# A nanobody against DNA polymerase III subunit epsilon

The surface this nanobody covers on DNA polymerase III subunit epsilon is a largely helical patch, rich in leucine and bordered by prolines, glutamates and the start of the chain.

Target sequence: MDPELLSLLVTRTMPFGKYQGRLIADLPGPYLAWFARKGFPPGELGRLLALMLELDHNGLSSLLTPLRQSAGKPSDKSQGKPAGKSAGKSVGKP

Starting nanobody: QVQLVESGGGLVQAGGSLRLSCAASGSIDNILLSGWYRQAPGKQRELVAAIFYNGTTTYADSVKGRFTLSRDNAKNTVYLQMNSLKPEDTAVYYCNVLNDRFYWGQGTQVTVSS

Here is the predicted structure of the unmutated complex.
């Protein structure tokens, strides 16, 4: 497993779905659990979602706080309209 | 598989010190983080300290300035130096590592008497 995967949780965003544009680390636990029941996407996204669920299941999501500070990317929770739907949708984020 | 061996717990008077050790063995090539957690009777398990693969450390506010986490990569061991111990620090202390999943030690008792 790539050791940098933890840092990717606080830098990569969800590329589709209800929470498109939200950091993987900010996805709700029930949403992550839904992927576990239906199947994680293939590739890096699936690994990130699974890792994030592992942290969430163990109550250890707060371990990501120092990595958020290093990355300089606090969660960008848009207000007003549903979060994660900023202008347009440029899909293709990693 | 990862096996963890905790040691260093015991009984100590308030103001005293203990040093906990957690030695990891097995499939340890890609450990993402290692940490110490504690659980007092009737309470939820809480983070004490953790160290990431890149050396970044984090501490619970209740132990900052008193506890120091360090790592010896040659021995695959993390240490928790606990100074200025208080009765509130009494708990079972667990180490863990994250590789493909979390692996937990069996725990070591720390008891701080007033």
């Amino acid at each position: 497993m790539d050791p940098e995967l933890l840092s990717l949780l606080v830098t990569r965003t969800m590329p589709f779905g209800k929470y498109q544009g939200r950091l993987i680390a900010d996805l709700p636990g029930p949403y992550l659990a839904w992927f576990a029941r239906k199947g994680f996407p293939p590739g890096e996204l699936g690994r990130l979602l699974a890792l994030m669920l592992e942290l969430d299941h163990n109550g250890l999501s707060s371990l990501l706080t120092p990595l958020r500070q290093s990355a300089g990317k606090p969660s960008d929770k848009s207000q007003g309209k549903p979060a994660g739907k900023s202008a347009g949708k440029s899909v293709g984020k990693p | 598989q990862v096996q963890l061996v905790e040691s260093g717990g015991g009984l100590v008077q308030a103001g005293g010190s203990l040093r906990l050790s957690c030695a990891a063995s097995g499939s340890i090539d890609n450990i993402l983080l290692s940490g110490w957690y504690r659980q007092a009777p009737g309470k939820q398990r809480e983070l004490v300290a953790a160290i990431f693969y890149n050396g970044t450390t984090t501490y619970a506010d209740s132990v900052k300035g008193r506890f120091t986490l360090s790592r010896d990569n040659a021995k695959n061991t993390v240490y928790l130096q606990m100074n200025s111990l208080k009765p509130e620090d009494t708990a079972v202390y667990y180490c863990n590592v994250l590789n493909d999943r979390f692996y937990w030690g069996q725990g070591t008792q720390v008891t701080v008497s007033s």

Numbering runs sequentially along each chain, without an antibody scheme, and every mutation is in the binder. Nothing here is measured in a lab: structures and outcomes alike are computed.

At the outset, the binder's CDR1 loop meets the target's N-terminus, CDR2 reaches across to target Leu63, Pro66 and Leu67, and CDR3 lies along the target from Leu51 to Leu60. The starting design is the first running best.

## Leu98His

Problem: Does Leu98His, in CDR3, impair predicted binding to the target?

Solution: Yes, predicted binding is impaired. Binder Leu98 rests against target Leu51, whereas the histidine variant cannot be placed reliably. A polar ring probably makes a poor partner for that hydrocarbon side chain.

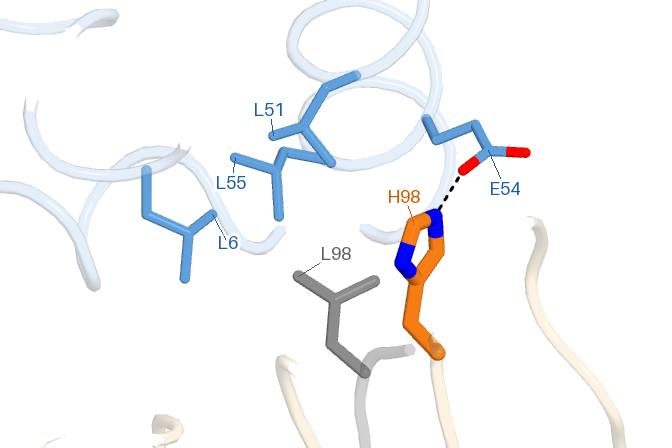
Leu98His near target Leu6, Leu51, Glu54 and Leu55, with the old side chain gray, the new one orange and target residues blue. In every panel, a dashed line is a polar contact in that particular model; the description keeps to bonds found in a majority of the models.

## Leu98Pro

Problem: Suppose we are deciding whether to order Leu98Pro. Should it bind better or worse than the running best?

Solution: Worse; predicted binding drops sharply, and no dependable complex emerges. Proline is nonpolar, but it may be too short to reach target Leu51, and its ring restricts the backbone at the base of CDR3.

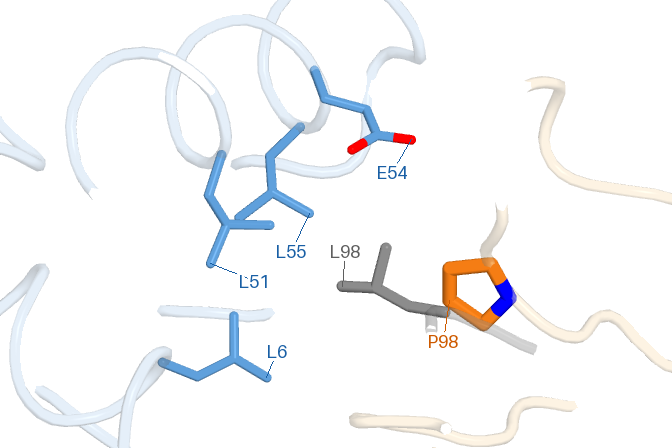
Leu98Pro beside target Leu6, Leu51, Glu54 and Leu55.

## Phe52His

Problem: Is the CDR2 variant Phe52His expected to bind the target worse?

Solution: Yes, far worse in the prediction. Binder Phe52 nestles among target Leu6, Leu63, Pro66 and Leu67. With histidine the binding mode becomes uncertain, which suggests that a smaller, more polar ring is ill suited to these oily neighbors.

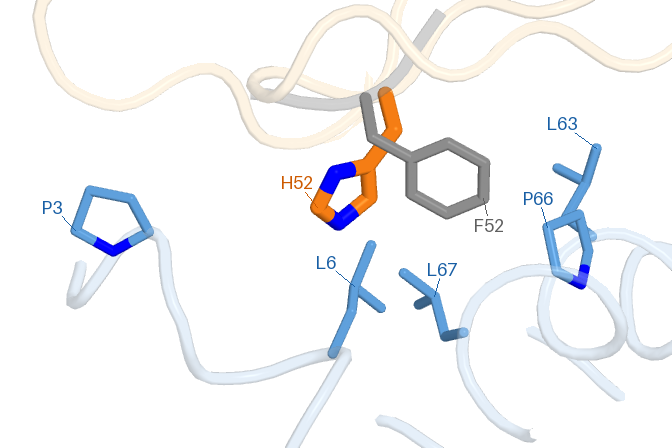
Phe52His among target Leu6, Leu63, Pro66 and Leu67.

## Leu32Phe

Problem: A colleague thinks Leu32Phe, in CDR1, binds more poorly than the running best. Does the prediction agree?

Solution: Yes, it predicts much poorer binding. Binder Leu32 fits between target Met1, Pro3, Leu6 and Leu51, while the phenylalanine variant finds no convincing placement. Both side chains are hydrophobic, so size or shape is the likely difficulty.

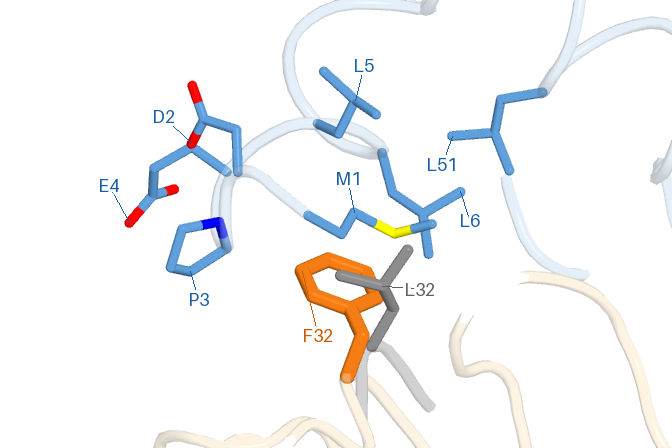
Leu32Phe near target Met1, Pro3, Leu6 and Leu51.

## Phe52Met

Problem: Does Phe52Met, in CDR2, weaken modelled binding?

Solution: No; predicted binding stays about level. Methionine keeps target Leu63 and Leu67 but gives up Leu6 and Pro66. The binder shifts, and its Tyr37 gains a hydrogen bond to the backbone of target Asn58 as its Leu32 leaves target Leu51. Gains and losses may cancel, and the running best keeps phenylalanine.

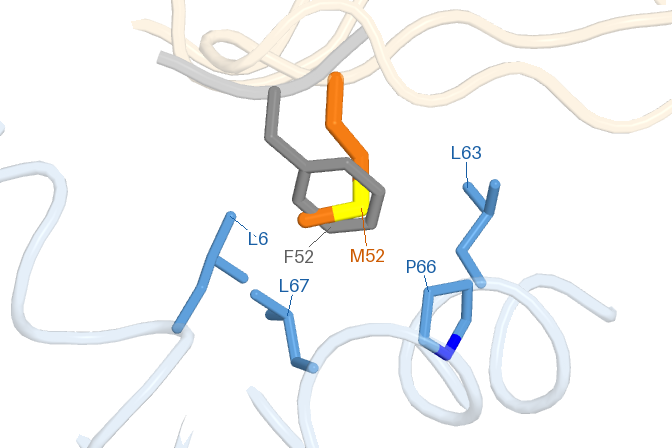
Phe52Met with target Leu6, Leu63, Pro66 and Leu67.

## Phe52Tyr

Problem: If we order Phe52Tyr, should we expect better or worse binding than from the running best?

Solution: Better; predicted binding improves. Like phenylalanine, tyrosine lies against target Leu6, Pro66 and Leu67, and it adds a hydrogen bond to the backbone of target Leu63. The hydroxyl seems to find a partner without sacrificing the hydrophobic ring. Phe52Tyr is carried forward.

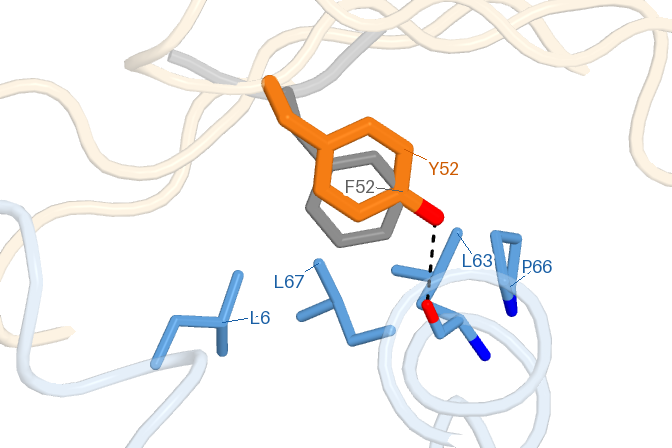
Phe52Tyr with target Leu6, Leu63, Pro66 and Leu67.

## Leu32Val

Problem: Is Leu32Val going to bind worse in the model?

Solution: Yes, predicted binding is far worse. Binder Leu32 spans target Met1, Pro3, Leu6 and Leu51, but with valine the complex is unsettled. Valine is shorter and branches next to the backbone, so it may fit this site badly despite being nonpolar.

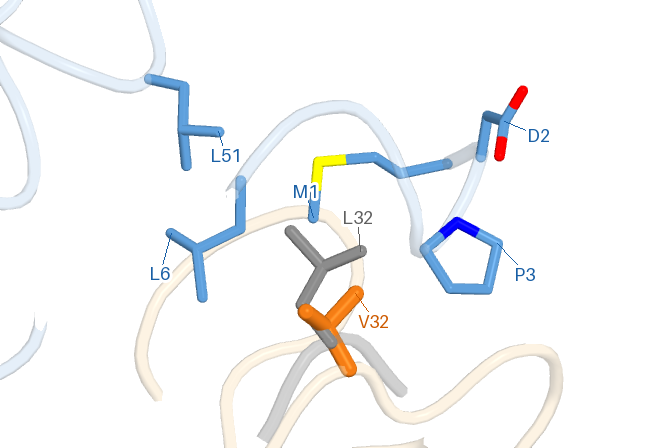
Leu32Val near target Met1, Pro3, Leu6 and Leu51.

## Leu32Ser

Problem: Is it true, as a colleague supposes, that Leu32Ser binds more poorly than the running best?

Solution: Yes, the prediction sides with the colleague. Serine retains only target Pro3 from leucine's partners, and binder Tyr53 loses its hydrogen bond to target Ser7. New contacts, including binder Arg45 bonding to the backbone of target Asn58, apparently fall short of compensating. Why serine costs less than valine remains unclear.

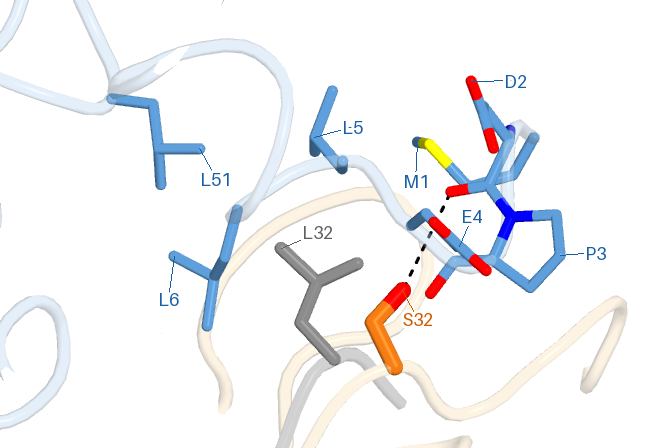
Leu32Ser near target Met1, Pro3, Leu6 and Leu51.

## Phe102Tyr

Problem: Does Phe102Tyr, in CDR3, impair predicted binding?

Solution: Yes, predicted binding is severely impaired. Binder Phe102 sits among target Glu54, Leu55, Asn58, Leu60 and Leu63, with its backbone hydrogen-bonded to Glu54. Tyrosine leaves no trustworthy arrangement. The hydroxyl that helps at binder position 52 may lack room or a partner here.

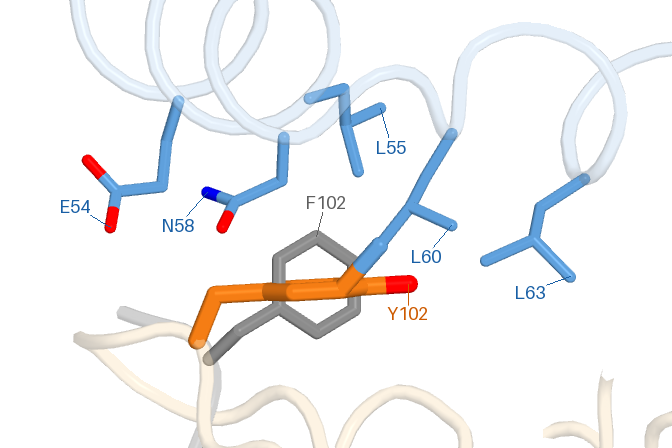
Phe102Tyr among target Glu54, Leu55, Asn58, Leu60 and Leu63.

## Asn30Ser

Problem: We are weighing an order for Asn30Ser, in CDR1. Should it bind better or worse than the running best?

Solution: Better; modelled binding improves. Asparagine touches target Met1 and hydrogen-bonds to its backbone, and serine keeps that bond. A smaller polar group may sit more easily beside the chain end, although no new contact accounts for the gain. Asn30Ser joins the running best.

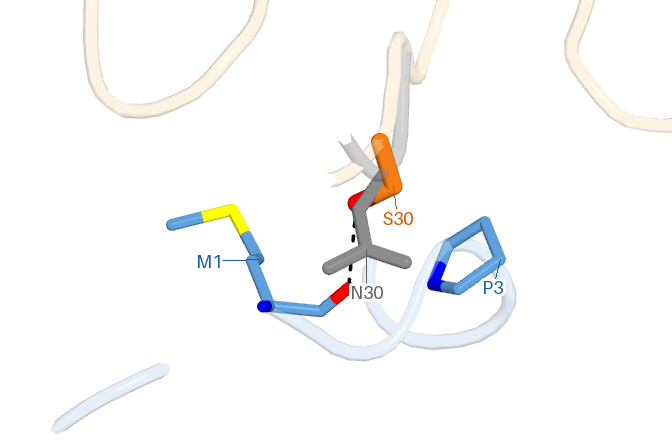
Asn30Ser beside target Met1 and Pro3.

## Asn99Arg

Problem: Is the CDR3 variant Asn99Arg predicted to bind worse?

Solution: No, the prediction is better. Asparagine only grazes target Met1, and arginine brushes Met1 and Leu51 just as lightly, so the contacts offer little explanation. Asn99Arg is kept.

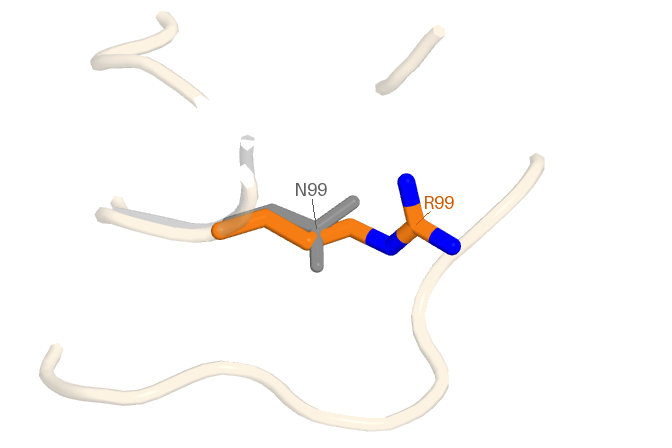
Asn99Arg, with no target residue near enough to be drawn.

## Leu32Gln + Tyr53Phe

Problem: A colleague expects Leu32Gln + Tyr53Phe, in CDR1 and CDR2, to bind more poorly than the running best. Is that the prediction?

Solution: Yes, predicted binding falls. Glutamine hydrogen-bonds to the target backbone at Asp2, Pro3, Leu5 and Leu6, but loses leucine's contacts with target Met1 and Leu51. Phenylalanine keeps tyrosine's contact with target Pro3 and adds Glu4, while binder Trp104 leaves target Leu60. The new bonds may not repay the lost hydrophobic contact, but neither mutation can be blamed alone.

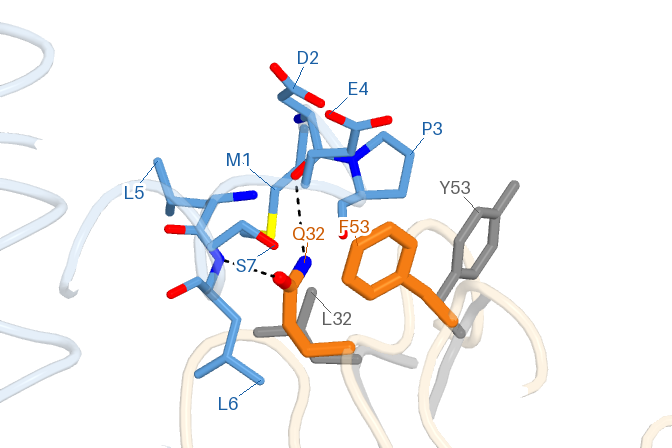
Leu32Gln + Tyr53Phe along the target from Met1 to Ser7.

## Asn54Arg + Thr56Leu

Problem: Does Asn54Arg + Thr56Leu, both in CDR2, impair modelled binding?

Solution: No, it improves predicted binding. Binder Asn54 has no lasting target contact, whereas arginine forms a salt bridge with target Glu4. Threonine skims target Pro66, and leucine skims Pro66 and Leu67. Binder Leu98 gains target Leu6, though binder Tyr52 loses side-chain contact with target Leu63 and Pro66. Charge pairing is a plausible cause, but neither mutation is tested alone. Both are carried forward.

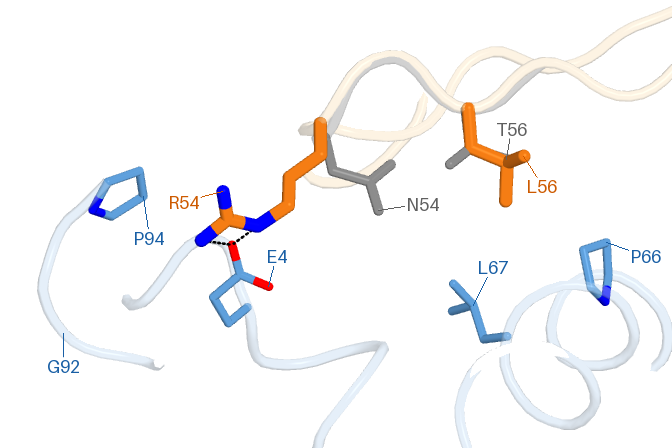
Asn54Arg + Thr56Leu near target Glu4, Pro66 and Leu67, with the old binder laid onto the new pose.

## Tyr53Leu

Problem: Before ordering Tyr53Leu, in CDR2, should we expect better or worse binding than from the running best?

Solution: Worse; predicted binding drops. Both side chains touch target Pro3, and binder Tyr52 even regains side-chain contact with target Leu63, so the contacts do not explain the loss. Perhaps tyrosine's broad, hydroxyl-tipped ring suits this edge better.

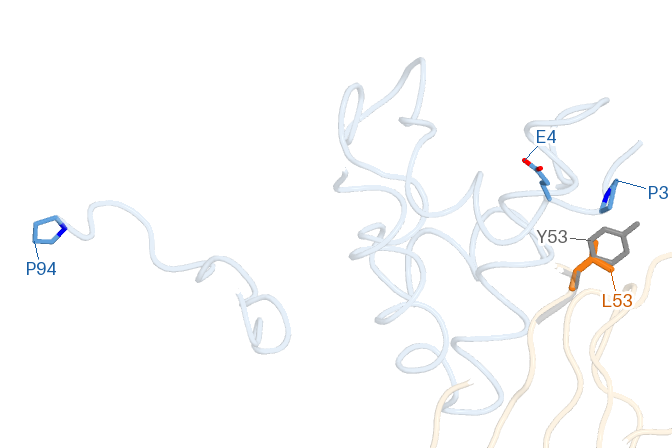
Tyr53Leu near target Pro3, Glu4 and Pro94.

## Tyr53Phe + Phe102His

Problem: Is Tyr53Phe + Phe102His going to bind worse in the model?

Solution: Yes, predicted binding is much worse. In the running best, binder Tyr53 leans on target Pro3 and binder Phe102 occupies the site around target Leu55 and Leu60. The variant cannot be positioned with confidence. A polar ring among leucines is suspect, but this pair alone cannot separate the effects.

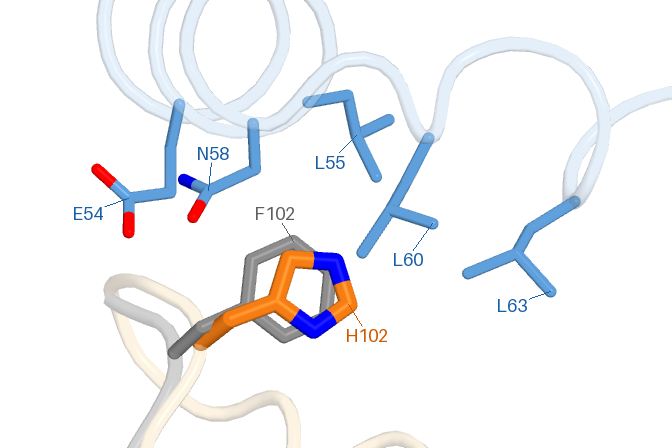
Phe102His near target Glu54, Leu55, Asn58, Leu60 and Leu63, with the variant laid onto the earlier design's pose.

## Tyr52Gly

Problem: Is a colleague justified in thinking that Tyr52Gly binds more poorly than the running best?

Solution: Yes, predicted binding is far poorer, and the model settles on no clear complex. Binder Tyr52 touches target Leu67 and hydrogen-bonds to the backbone of target Leu63. Glycine has no side chain for either role, and may also loosen CDR2.

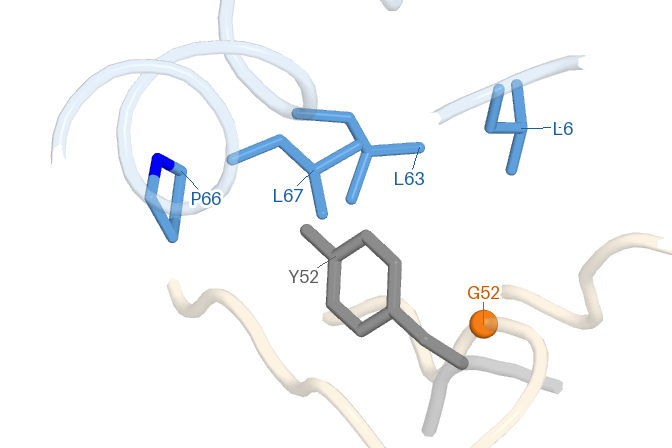
Tyr52Gly with target Leu6, Leu63, Pro66 and Leu67.

## Leu32Tyr

Problem: Does Leu32Tyr impair predicted binding?

Solution: Yes, predicted binding suffers greatly. Tyrosine keeps leucine's contacts with target Pro3, Leu5, Leu6 and Leu51, and trades Met1 for Asp2, bonding to its backbone. However, binder Leu33 and Leu98 lose target Leu6, and binder Arg54 no longer lies against target Glu4. The bulky ring seems to hold its neighbors away from the target.

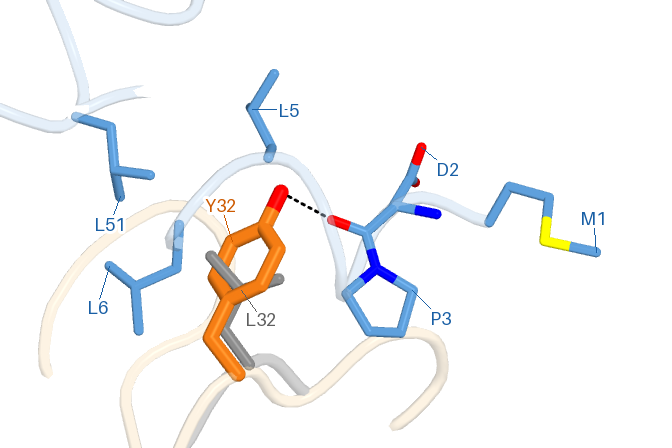
Leu32Tyr among target Met1, Asp2, Pro3, Leu5, Leu6 and Leu51.

## Phe102Lys

Problem: Suppose Phe102Lys is up for ordering. Should it bind better or worse than the running best?

Solution: Worse; predicted binding plunges, leaving no reliable placement. Lysine might seem a match for target Glu54, but binder Phe102 hydrogen-bonds to that residue through its backbone, while its ring lies by target Leu55, Leu60 and Leu63. Burying a charge there is probably costly.

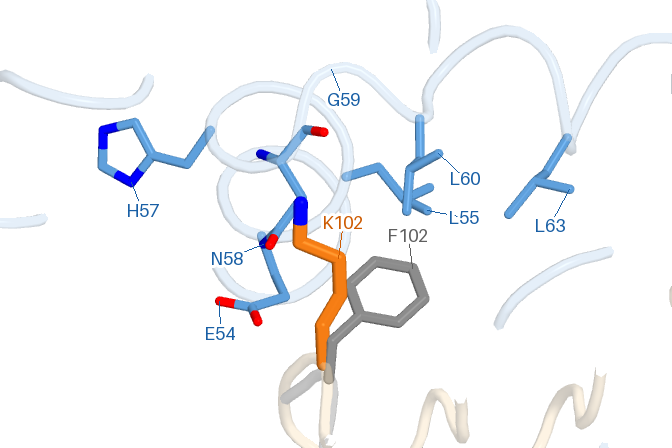
Phe102Lys near target Glu54, Leu55, Asn58, Leu60 and Leu63, with the variant laid onto the earlier design's pose.

## Phe102His

Problem: Is Phe102His by itself expected to bind worse?

Solution: Yes, far worse in the prediction. Phenylalanine's seat among target Leu55, Leu60 and Leu63 gives way to an uncertain complex, so histidine is enough to cause a large loss without Tyr53Phe. Together with tyrosine and lysine, it suggests that this site needs a wholly nonpolar side chain.

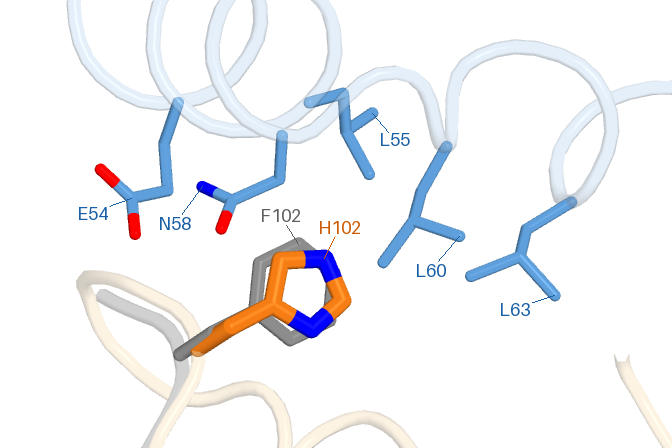
Phe102His near target Glu54, Leu55, Asn58, Leu60 and Leu63, with the variant laid onto the earlier design's pose.

## What this target wants from a binder

The best design overall carries Asn30Ser + Phe52Tyr + Asn54Arg + Thr56Leu + Asn99Arg. It is predicted to bind far better than the start, with a confidently modelled interface.

Final nanobody: QVQLVESGGGLVQAGGSLRLSCAASGSIDSILLSGWYRQAPGKQRELVAAIYYRGLTTYADSVKGRFTLSRDNAKNTVYLQMNSLKPEDTAVYYCNVLRDRFYWGQGTQVTVSS

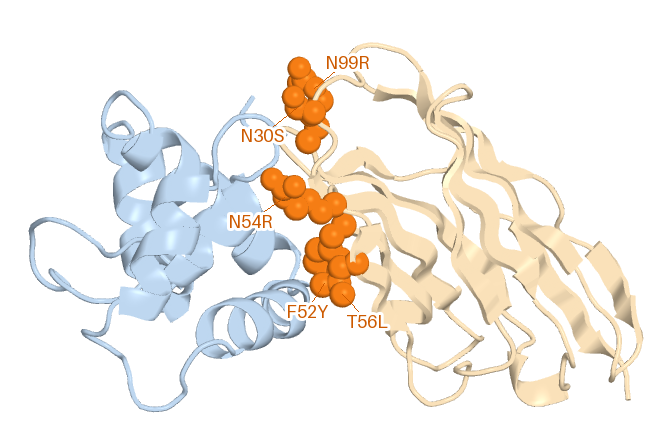
The whole final complex, with the target pale blue, the binder pale orange and the side chains that differ from the start as orange spheres.

The predictions favor a closely fitted hydrophobic center. Binder position 32 prefers leucine between the target's N-terminus and Leu51, position 98 prefers leucine against target Leu6 and Leu51, and position 102 prefers phenylalanine among target Leu55, Leu60 and Leu63. Position 52 needs a substantial, mostly nonpolar side chain, with tyrosine best among those tried, probably because it also bonds to the backbone of target Leu63. Binder Leu33, Tyr37, Leu47 and Trp104 help cover target Leu60 and Leu63, though none is varied.

Around the rim, the predictions favor a small polar serine at binder position 30, tyrosine at 53, arginine at 54 facing target Glu4 together with leucine at 56, and, for unclear reasons, arginine at 99. They argue against resizing binder Leu32, placing histidine or proline at 98, placing histidine or glycine at 52, and adding polarity or charge at 102. On this surface, an extra hydrogen bond appears to help only when the hydrophobic fit around it survives.